# Shaping a nanobody against the Prop effector

The target is the Prop effector from Escherichia coli.

Target sequence: MTKRQRKNRKRINRLVEHWPELFNREKIQPLKVEIPNDLIQDIAIRELAFGAGALRAAVASYVQSPRYYRALMAGGARYDLKGQPCGKVTPQEQKEAETRLMVLNDRQKARKPR

Starting nanobody, numbered sequentially along the chain: EVQLVESGGGLVQPGGSLRLSCAASGFTFSKDWMSWVRQAPGKGLEWVAVISQDGSDKDYVDSVKGRFTISRDNAKKSLYLQMNSLRAEDTAVYYCARDPLWPLLSGSADRLVRGQGTLVTVSS

This is the structural model for those sequences.
């Protein structure tokens, strides 16, 4: 496991720790579009030690992944902090995810598998 | 209506400095995280920096750490990017964005709220 992969795993584990109803390493789900605002609000309400940069990096690690792009390509609902359906993945968003996955897969074939 | 207006771009030599500004209106600026993102010629959008609501927490993409500083002035509803030790690879159109790049990262690129951008060219 590369240094970047270990960093991403730790970042995602912090999300799972604080919001297990939405973030689960076994079930990757499309996120509500404005989820960062909900996360920021919840951090403030619960007084969590989770800074802006750390949160941004953690969410990026979750969404910039093959599993997340595949979840978007499948379409369907987006989910809020409580794991409830909140909005939908649009056809345009599905197409964009497919493009991002293709780019990511091409880079991985040129270097190493995931 | 939400408006974001970037300024301060220009032509600069490698090693030089520029300070970008972003004037915000149409929303409660002090309640939002703000970001700088950039798009190099022929490339996709890249997140550059993020700053929390009160400015106490900041982060940067690894390639600009130590050279760029994000800041904000909530009274003036303004966001800034101080760019030092500029390199040719920093050449791009720079956008200030309401909301971090999570819409782009989550496949919702058409929902990104950003301004028109300001061009930074770093060339000998």
């Amino acid at each position: 496991m590369t240094k970047r992969q270990r960093k991403n795993r730790k970042r995602i584990n912090r999300l799972v720790e604080h919001w297990p109803e939405l973030f689960n390493r076994e079930k990757i789900q499309p996120l509500k579009v404005e989820i960062p605002n909900d996360l920021i609000q919840d951090i403030a309400i619960r007084e969590l030690a989770f800074g802006a940069g750390a949160l941004r990096a953690a969410v990026a690690s979750y969404v910039q992944s093959p599993r997340y792009y595949r979840a978007l390509m499948a379409g369907g609902a987006r989910y809020d902090l409580k794991g409830q359906p909140c909005g939908k993945v649009t056809p345009q968003e599905q197409k964009e995810a497919e493009t991002r996955l293709m780019v990511l897969n091409d880079r991985q074939k040129a270097r190493k598998p995931r | 209506e939400v408006q974001l207006v970037e300024s301060g771009g220009g032509l600069v030599q490698p090693g030089g400095s520029l300070r970008l500004s972003c004037a915000a209106s149409g929303f409660t600026f002090s309640k939002d995280w703000m970001s700088w993102v950039r798009q190099a010629p022929g490339k996709g959008l890249e997140w550059v920096a993020v700053i929390s609501q009160d400015g106490s927490d900041k982060d940067y993409v690894d390639s600009v750490k130590g050279r760029f500083t994000i800041s904000r002035d909530n009274a003036k509803k303004s966001l800034y990017l101080q760019m030092n030790s500029l390199r040719a690879e920093d050449t791009a159109v720079y956008y200030c964005a309401r909301d971090p790049l999570w819409p782009l990262l989550s496949g919702s690129a058409d929902r990104l709220v950003r301004g028109q951008g300001t061009l930074v060219t770093v060339s000998s």

All structures and effects on binding described here are computed by a model rather than measured.

## The CDR3 loop and its CDR1 neighbour

What happens when the binder's CDR3 takes W102R and G107L, given that Trp102 rests on the target's Pro36 and Gly107 only grazes its Leu72 and Glu96? This candidate is expected to be a stronger binder than the start, and it becomes the incumbent, the design on which further mutations are made.

Leu107 lies against target Leu72, Glu96, Ala97 and Arg100, while Arg102 meets target Val33 and the binder's Arg111 loses its salt bridge to target Glu93. Leucine plausibly covers helical surface that glycine leaves bare, though neither mutation is tested alone.

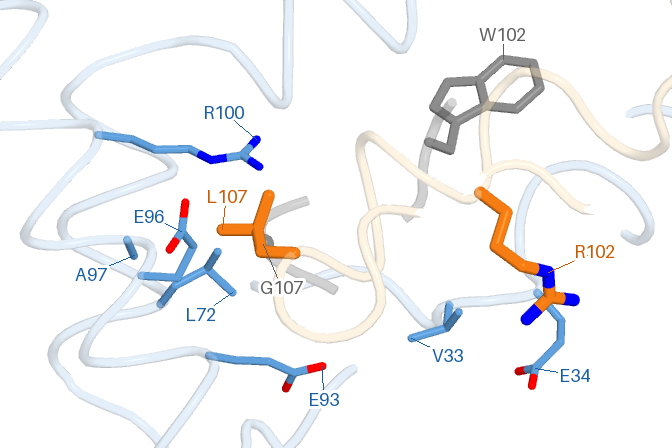
G107L and W102R near target Val33, Leu72, Glu96 and Arg100, with old side chains gray, new ones orange and target residues blue. The close-ups each come from a single predicted structure, whose polar contacts are dashed; the discussion ignores those that don't recur across predictions.

How does W33Y fare in CDR1, where Trp33 leans on the target's Ile40, Ala52 and Leu55? The prediction is a weaker binder, so tryptophan stays. Tyr33 reaches the same residues, although the binder's Asp57 loses touch with target Ala52. The smaller, more polar ring may cover this hydrophobic patch less well.

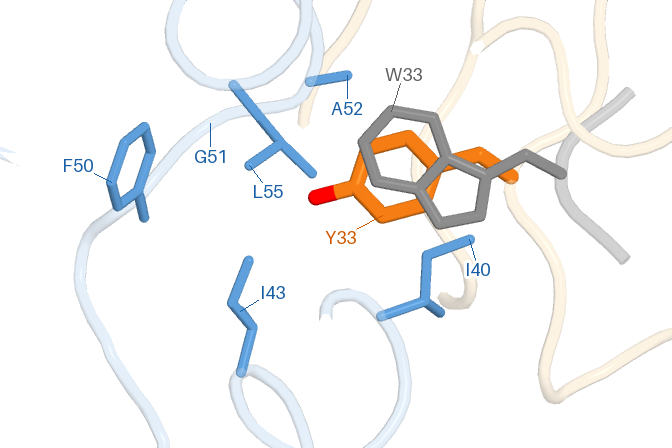
W33Y beside target Ile40, Ala52 and Leu55.

Back in CDR3, Leu104 sits against the target's Ala60 and Gln64, so what does L104S do? The candidate is expected to be a far weaker binder and is dropped. It cannot be placed reliably on the target, leaving no new contacts to inspect. Perhaps small, polar serine lacks the hydrophobic bulk that seats the loop.

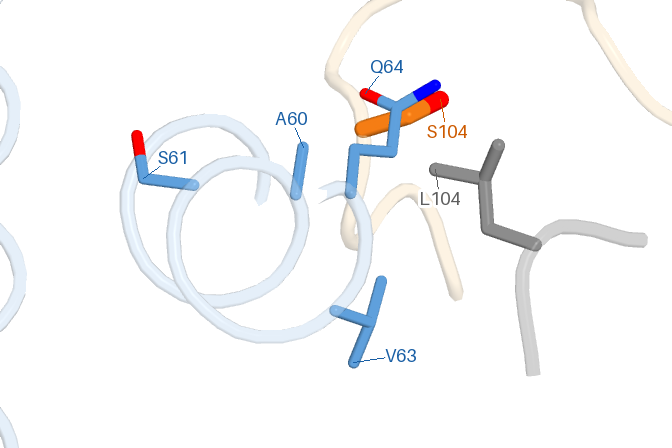
L104S laid onto the earlier design's pose, near target Ala60, Val63 and Gln64.

The binder's Leu105 touches target Leu31, Val33, Ile35 and Pro36, and its backbone hydrogen-bonds to target Arg78. What comes of swapping in its isomer with L105I? A stronger binder is predicted, and this becomes the incumbent.

Ile105 contacts target Leu31, Pro36 and Val59, keeps the Arg78 bond and adds a backbone hydrogen bond to target Tyr68. The backbone of the binder's Ser106 now bonds to Arg78 too. Isoleucine branches closer to the main chain, which may set the loop in a favorable shape.

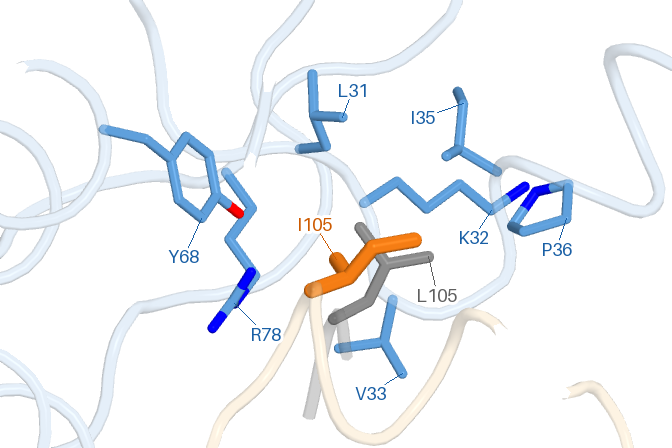
L105I among target Leu31, Pro36, Tyr68 and Arg78.

What if I105Y puts a ring where isoleucine meets the target's Leu31, Pro36 and Val59? This is expected to be a weaker binder, and Ile105 remains. Tyrosine preserves the backbone bonds and spreads onto target Val33, Ile35, Val63 and Tyr68, but gives up Val59. Fit seems to matter more here than reach.

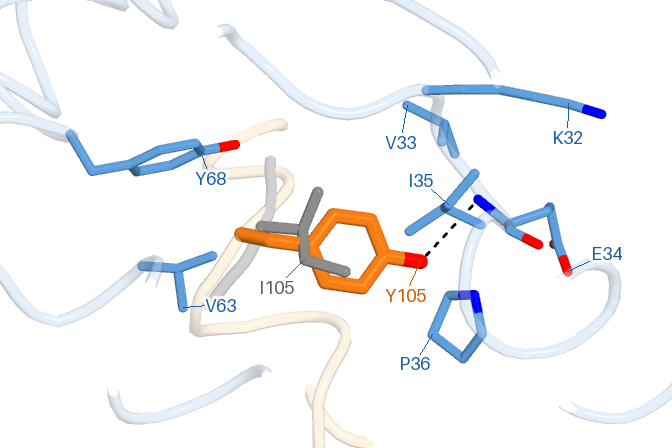
I105Y among target Val33, Ile35, Val63 and Tyr68.

In CDR3, Arg102 touches target Val33, while Pro103 and Leu112 have no lasting contact with the target. How do R102F, P103F and L112F work out together? They yield a predicted stronger binder, and all are carried forward.

Phe102 lies on target Glu34 and Pro36, Phe103 meets target Arg100, and Phe112 stays off the interface. The binder's Trp33 also gains a hydrogen bond to target Asn37. Aromatic rings pair well with proline and arginine, a possible reason for the gain, but the credit belongs to the group.

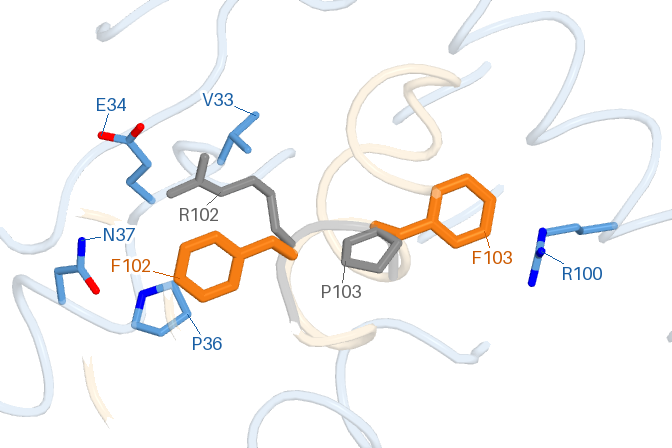
R102F and P103F near target Glu34, Pro36 and Arg100.

## The CDR2 flank

What follows from V50D, which places an acid where the binder's Val50 rests on target Arg56? The result is expected to be a much weaker binder, so valine is kept.

Asp50 forms no salt bridge with Arg56 and merely brushes target Gln64. The binder's Lys31 and Trp33 also lose their hydrogen bonds to target Asn37. A charge may be costly in this closely packed spot, even with an opposite charge nearby.

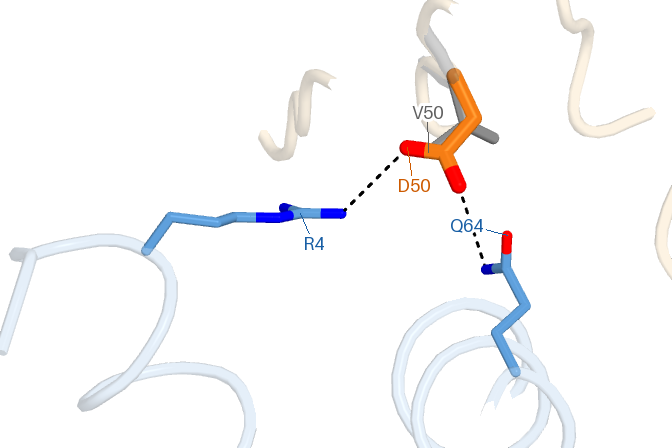
V50D with the old binder laid onto the new pose, showing target Arg4 and Gln64.

And D57E, which lengthens a binder side chain lying against the target's Ile40 and Ala52? This candidate takes over as the incumbent, being modelled as a stronger binder. Glu57 touches the same residues, so the contacts do not explain the gain.

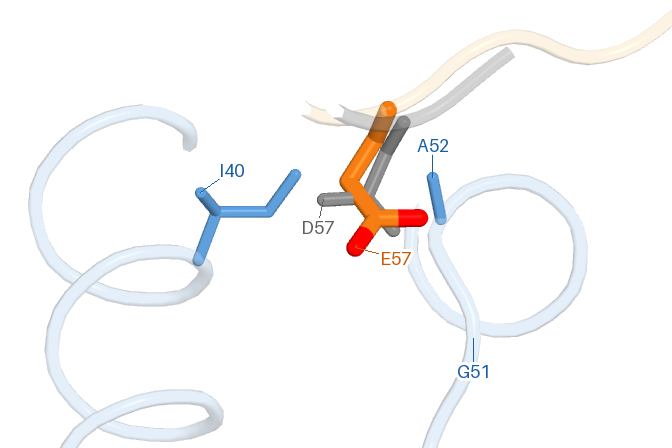
D57E beside target Ile40, Gly51 and Ala52.

## Along CDR3, from middle to base

Ile105 now contacts the target's Leu31, Val33, Pro36 and Val59. How does a return to leucine, I105L, play out in this setting? A far weaker binder is expected, and the incumbent stands.

Leu105 picks up target Ile35 and Val63 but loses Val59 and the backbone bond to Tyr68. Since the tyrosine candidate keeps that bond and still falls short, isoleucine's shape and its contact with Val59 offer the more consistent explanation.

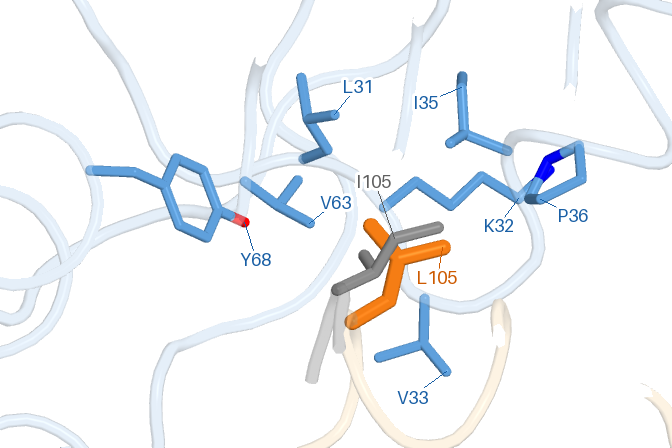
I105L among target Leu31, Ile35, Val63 and Tyr68.

What about L104W, S106R and S108N, at binder positions that touch the target's Gln64, Val33 and Glu93, respectively? The combination is predicted to be a weaker binder and is set aside.

Trp104 adds target Ala60, Arg106 forms a salt bridge with target Glu93 while keeping its backbone bond to Arg78, and Asn108 stays on Glu93. These contacts do not account for the decline, though the larger side chains might crowd the loop.

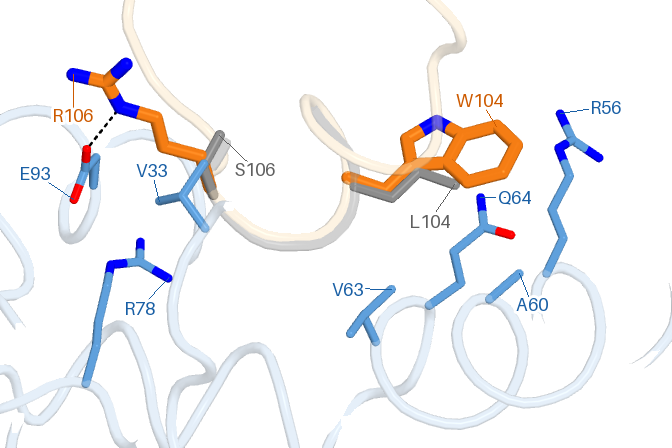
S106R and L104W near target Val33, Ala60, Gln64, Arg78 and Glu93.

Near the loop's base, Pro100 skims target Arg56, and Arg111 lies on target Val33 with a salt bridge to Glu34. Where do P100A and R111Y lead? This candidate is expected to be a much weaker binder, so the incumbent is unchanged.

Ala100 has no stable contact, and Tyr111 keeps Val33 without the salt bridge. The binder shifts on the target, and its CDR1 loses the hydrogen bonds to Asn37. Removing proline's rigidity, arginine's charge or both may unsettle the pose.

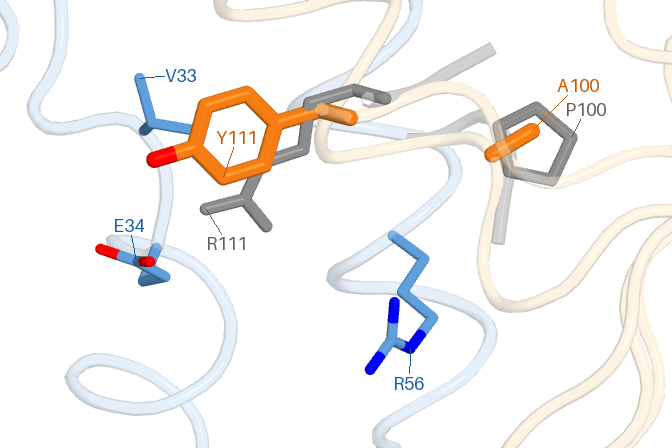
R111Y and P100A near target Val33, Glu34 and Arg56.

Leu101 nestles among the target's Pro36, Arg56, Val59 and Ala60, and Phe102 covers its Glu34 and Pro36. What is the effect of enlarging both through L101F and F102W? The prediction is a far weaker binder, and neither mutation is kept. No dependable arrangement of the complex emerges. The bigger rings may not fit, but either could be responsible.

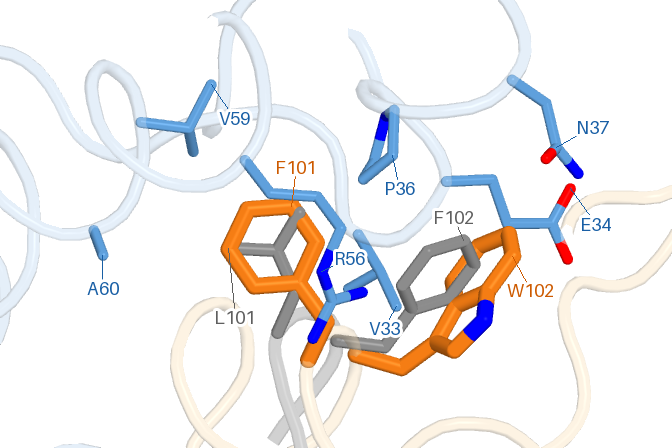
L101F and F102W with target Glu34, Pro36, Arg56, Val59 and Ala60.

How do I105L, S106P and R111E fare, when the backbones of Ile105 and Ser106 bond to target Arg78 and Arg111 pairs with target Glu34? Expected to be a far weaker binder, this candidate is discarded.

Its position on the target is too uncertain to read contacts from. Leucine at 105 is already unfavorable alone, proline could distort the bonding backbone, and glutamate could repel Glu34.

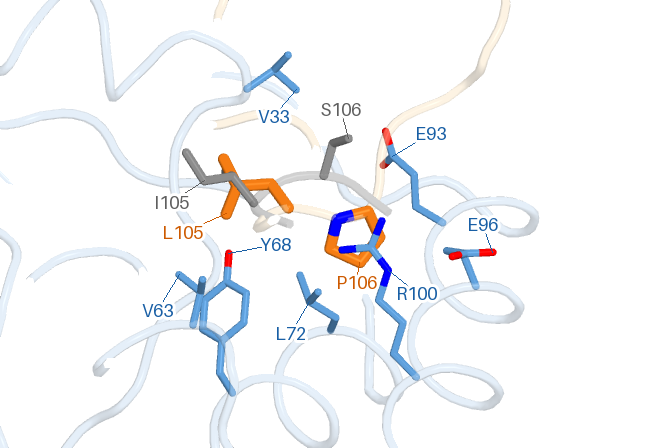
I105L and S106P with target Val33, Val63, Tyr68 and Leu72.

Phe102 sits on target Glu34 and Pro36, while Leu107 spans target Tyr69, Leu72, Glu96, Ala97 and Arg100. What if F102W and L107G restore the starting residues? A much weaker binder is predicted, so phenylalanine and leucine stay.

Trp102 contacts target Val33, Glu34 and Asn37 but misses Pro36, Gly107 hardly reaches the helical surface, and the binder's Phe103 leaves target Arg100. This again suggests that bulk at 107 is useful, although position 102 changes alongside it both times.

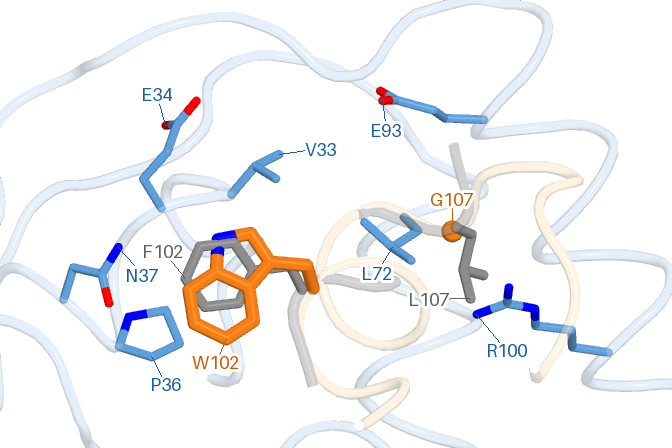
L107G and F102W near target Val33, Pro36, Leu72 and Arg100.

## CDR1 and the edges of CDR3

The binder's Asp32 has no persistent target contact, Pro100 grazes target Arg56, and Arg111 engages target Val33 and Glu34. What happens when D32Y joins P100A and R111Y? This candidate is expected to be a stronger binder and becomes the incumbent.

Tyr32 only brushes target Glu34, Ala100 skims Arg56 and Tyr111 rests on Val33. Elsewhere, the binder's Trp33, Asp99 and Phe102 gain contact with target Leu55, Arg56 and Val33, respectively.

Only D32Y separates this candidate from the earlier, much poorer pairing of P100A and R111Y, so it makes the difference in that setting. Its faint contact explains little. It may act by reshaping the loops or by removing a negative charge near target Glu34.

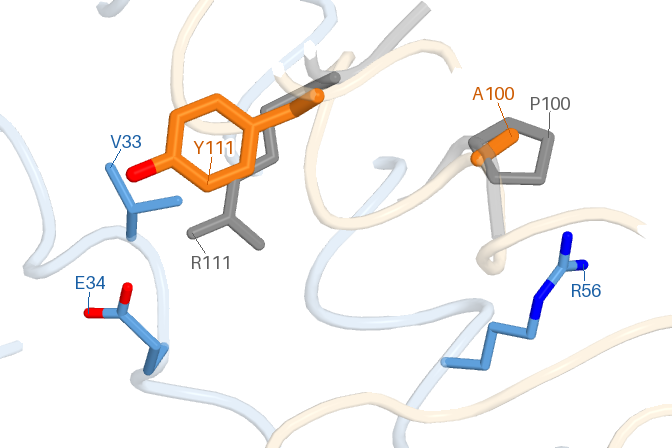
R111Y and P100A beside target Val33, Glu34 and Arg56.

What does S108Y do where the binder's small Ser108 meets target Glu93? The model expects a far weaker binder, and serine is retained. Tyr108 still touches Glu93 and adds target Gln92, so the contacts give no clear cause. The ring may be too bulky against this helix.

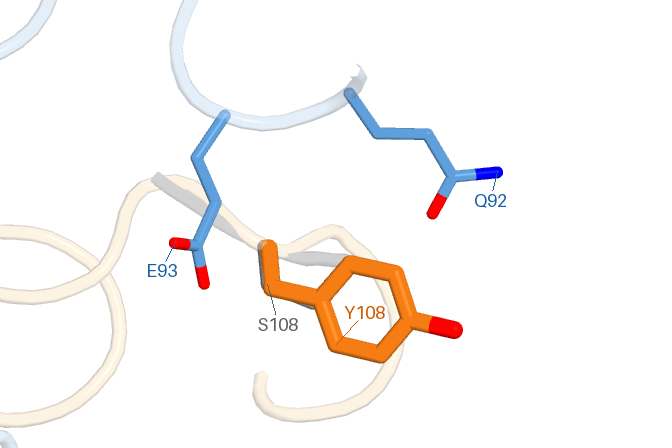
S108Y beside target Gln92 and Glu93.

## The interface as a whole

The best design carries D32Y, D57E, P100A, W102F, P103F, L105I, G107L, R111Y and L112F. It is expected to be a far stronger binder than the start, and its interface is predicted with confidence.

Final sequence: EVQLVESGGGLVQPGGSLRLSCAASGFTFSKYWMSWVRQAPGKGLEWVAVISQDGSEKDYVDSVKGRFTISRDNAKKSLYLQMNSLRAEDTAVYYCARDALFFLISLSADYFVRGQGTLVTVSS

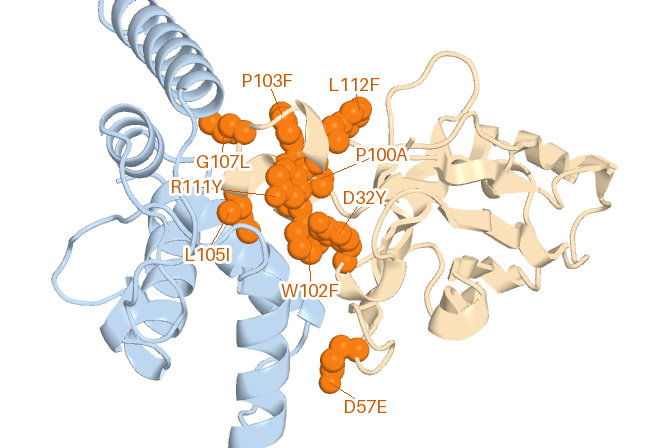
The final complex, with the target pale blue, the binder pale orange and side chains that differ from the start as orange spheres.

The predictions favor a largely hydrophobic CDR3 with closely fitted side chains. Isoleucine is preferred at 105, against target Leu31, Val33, Pro36 and Val59, with the loop's backbone bonding to target Tyr68 and Arg78. Leucines at 101, 104 and 107 cover the surfaces around target Val59, Gln64 and Leu72, while phenylalanines at 102 and 103 meet target Pro36 and Arg100. Of these positions, only 104 and 105 are tested singly.

Outside CDR3, the predictions favor tryptophan at 33 over the target's Ile40 and Leu55, uncharged valine at 50 against its Arg56, and glutamate at 57 beside its Ala52. The binder's Ala100 and Tyr111 are favored as a pair only when Tyr32 accompanies them.

The predictions argue against tyrosine at 33, aspartate at 50, serine at 104, leucine or tyrosine at 105, tyrosine in place of the small serine at 108, and enlarging 101 and 102 together. On this target, extra contacts or a new salt bridge do not by themselves make a predicted stronger binder.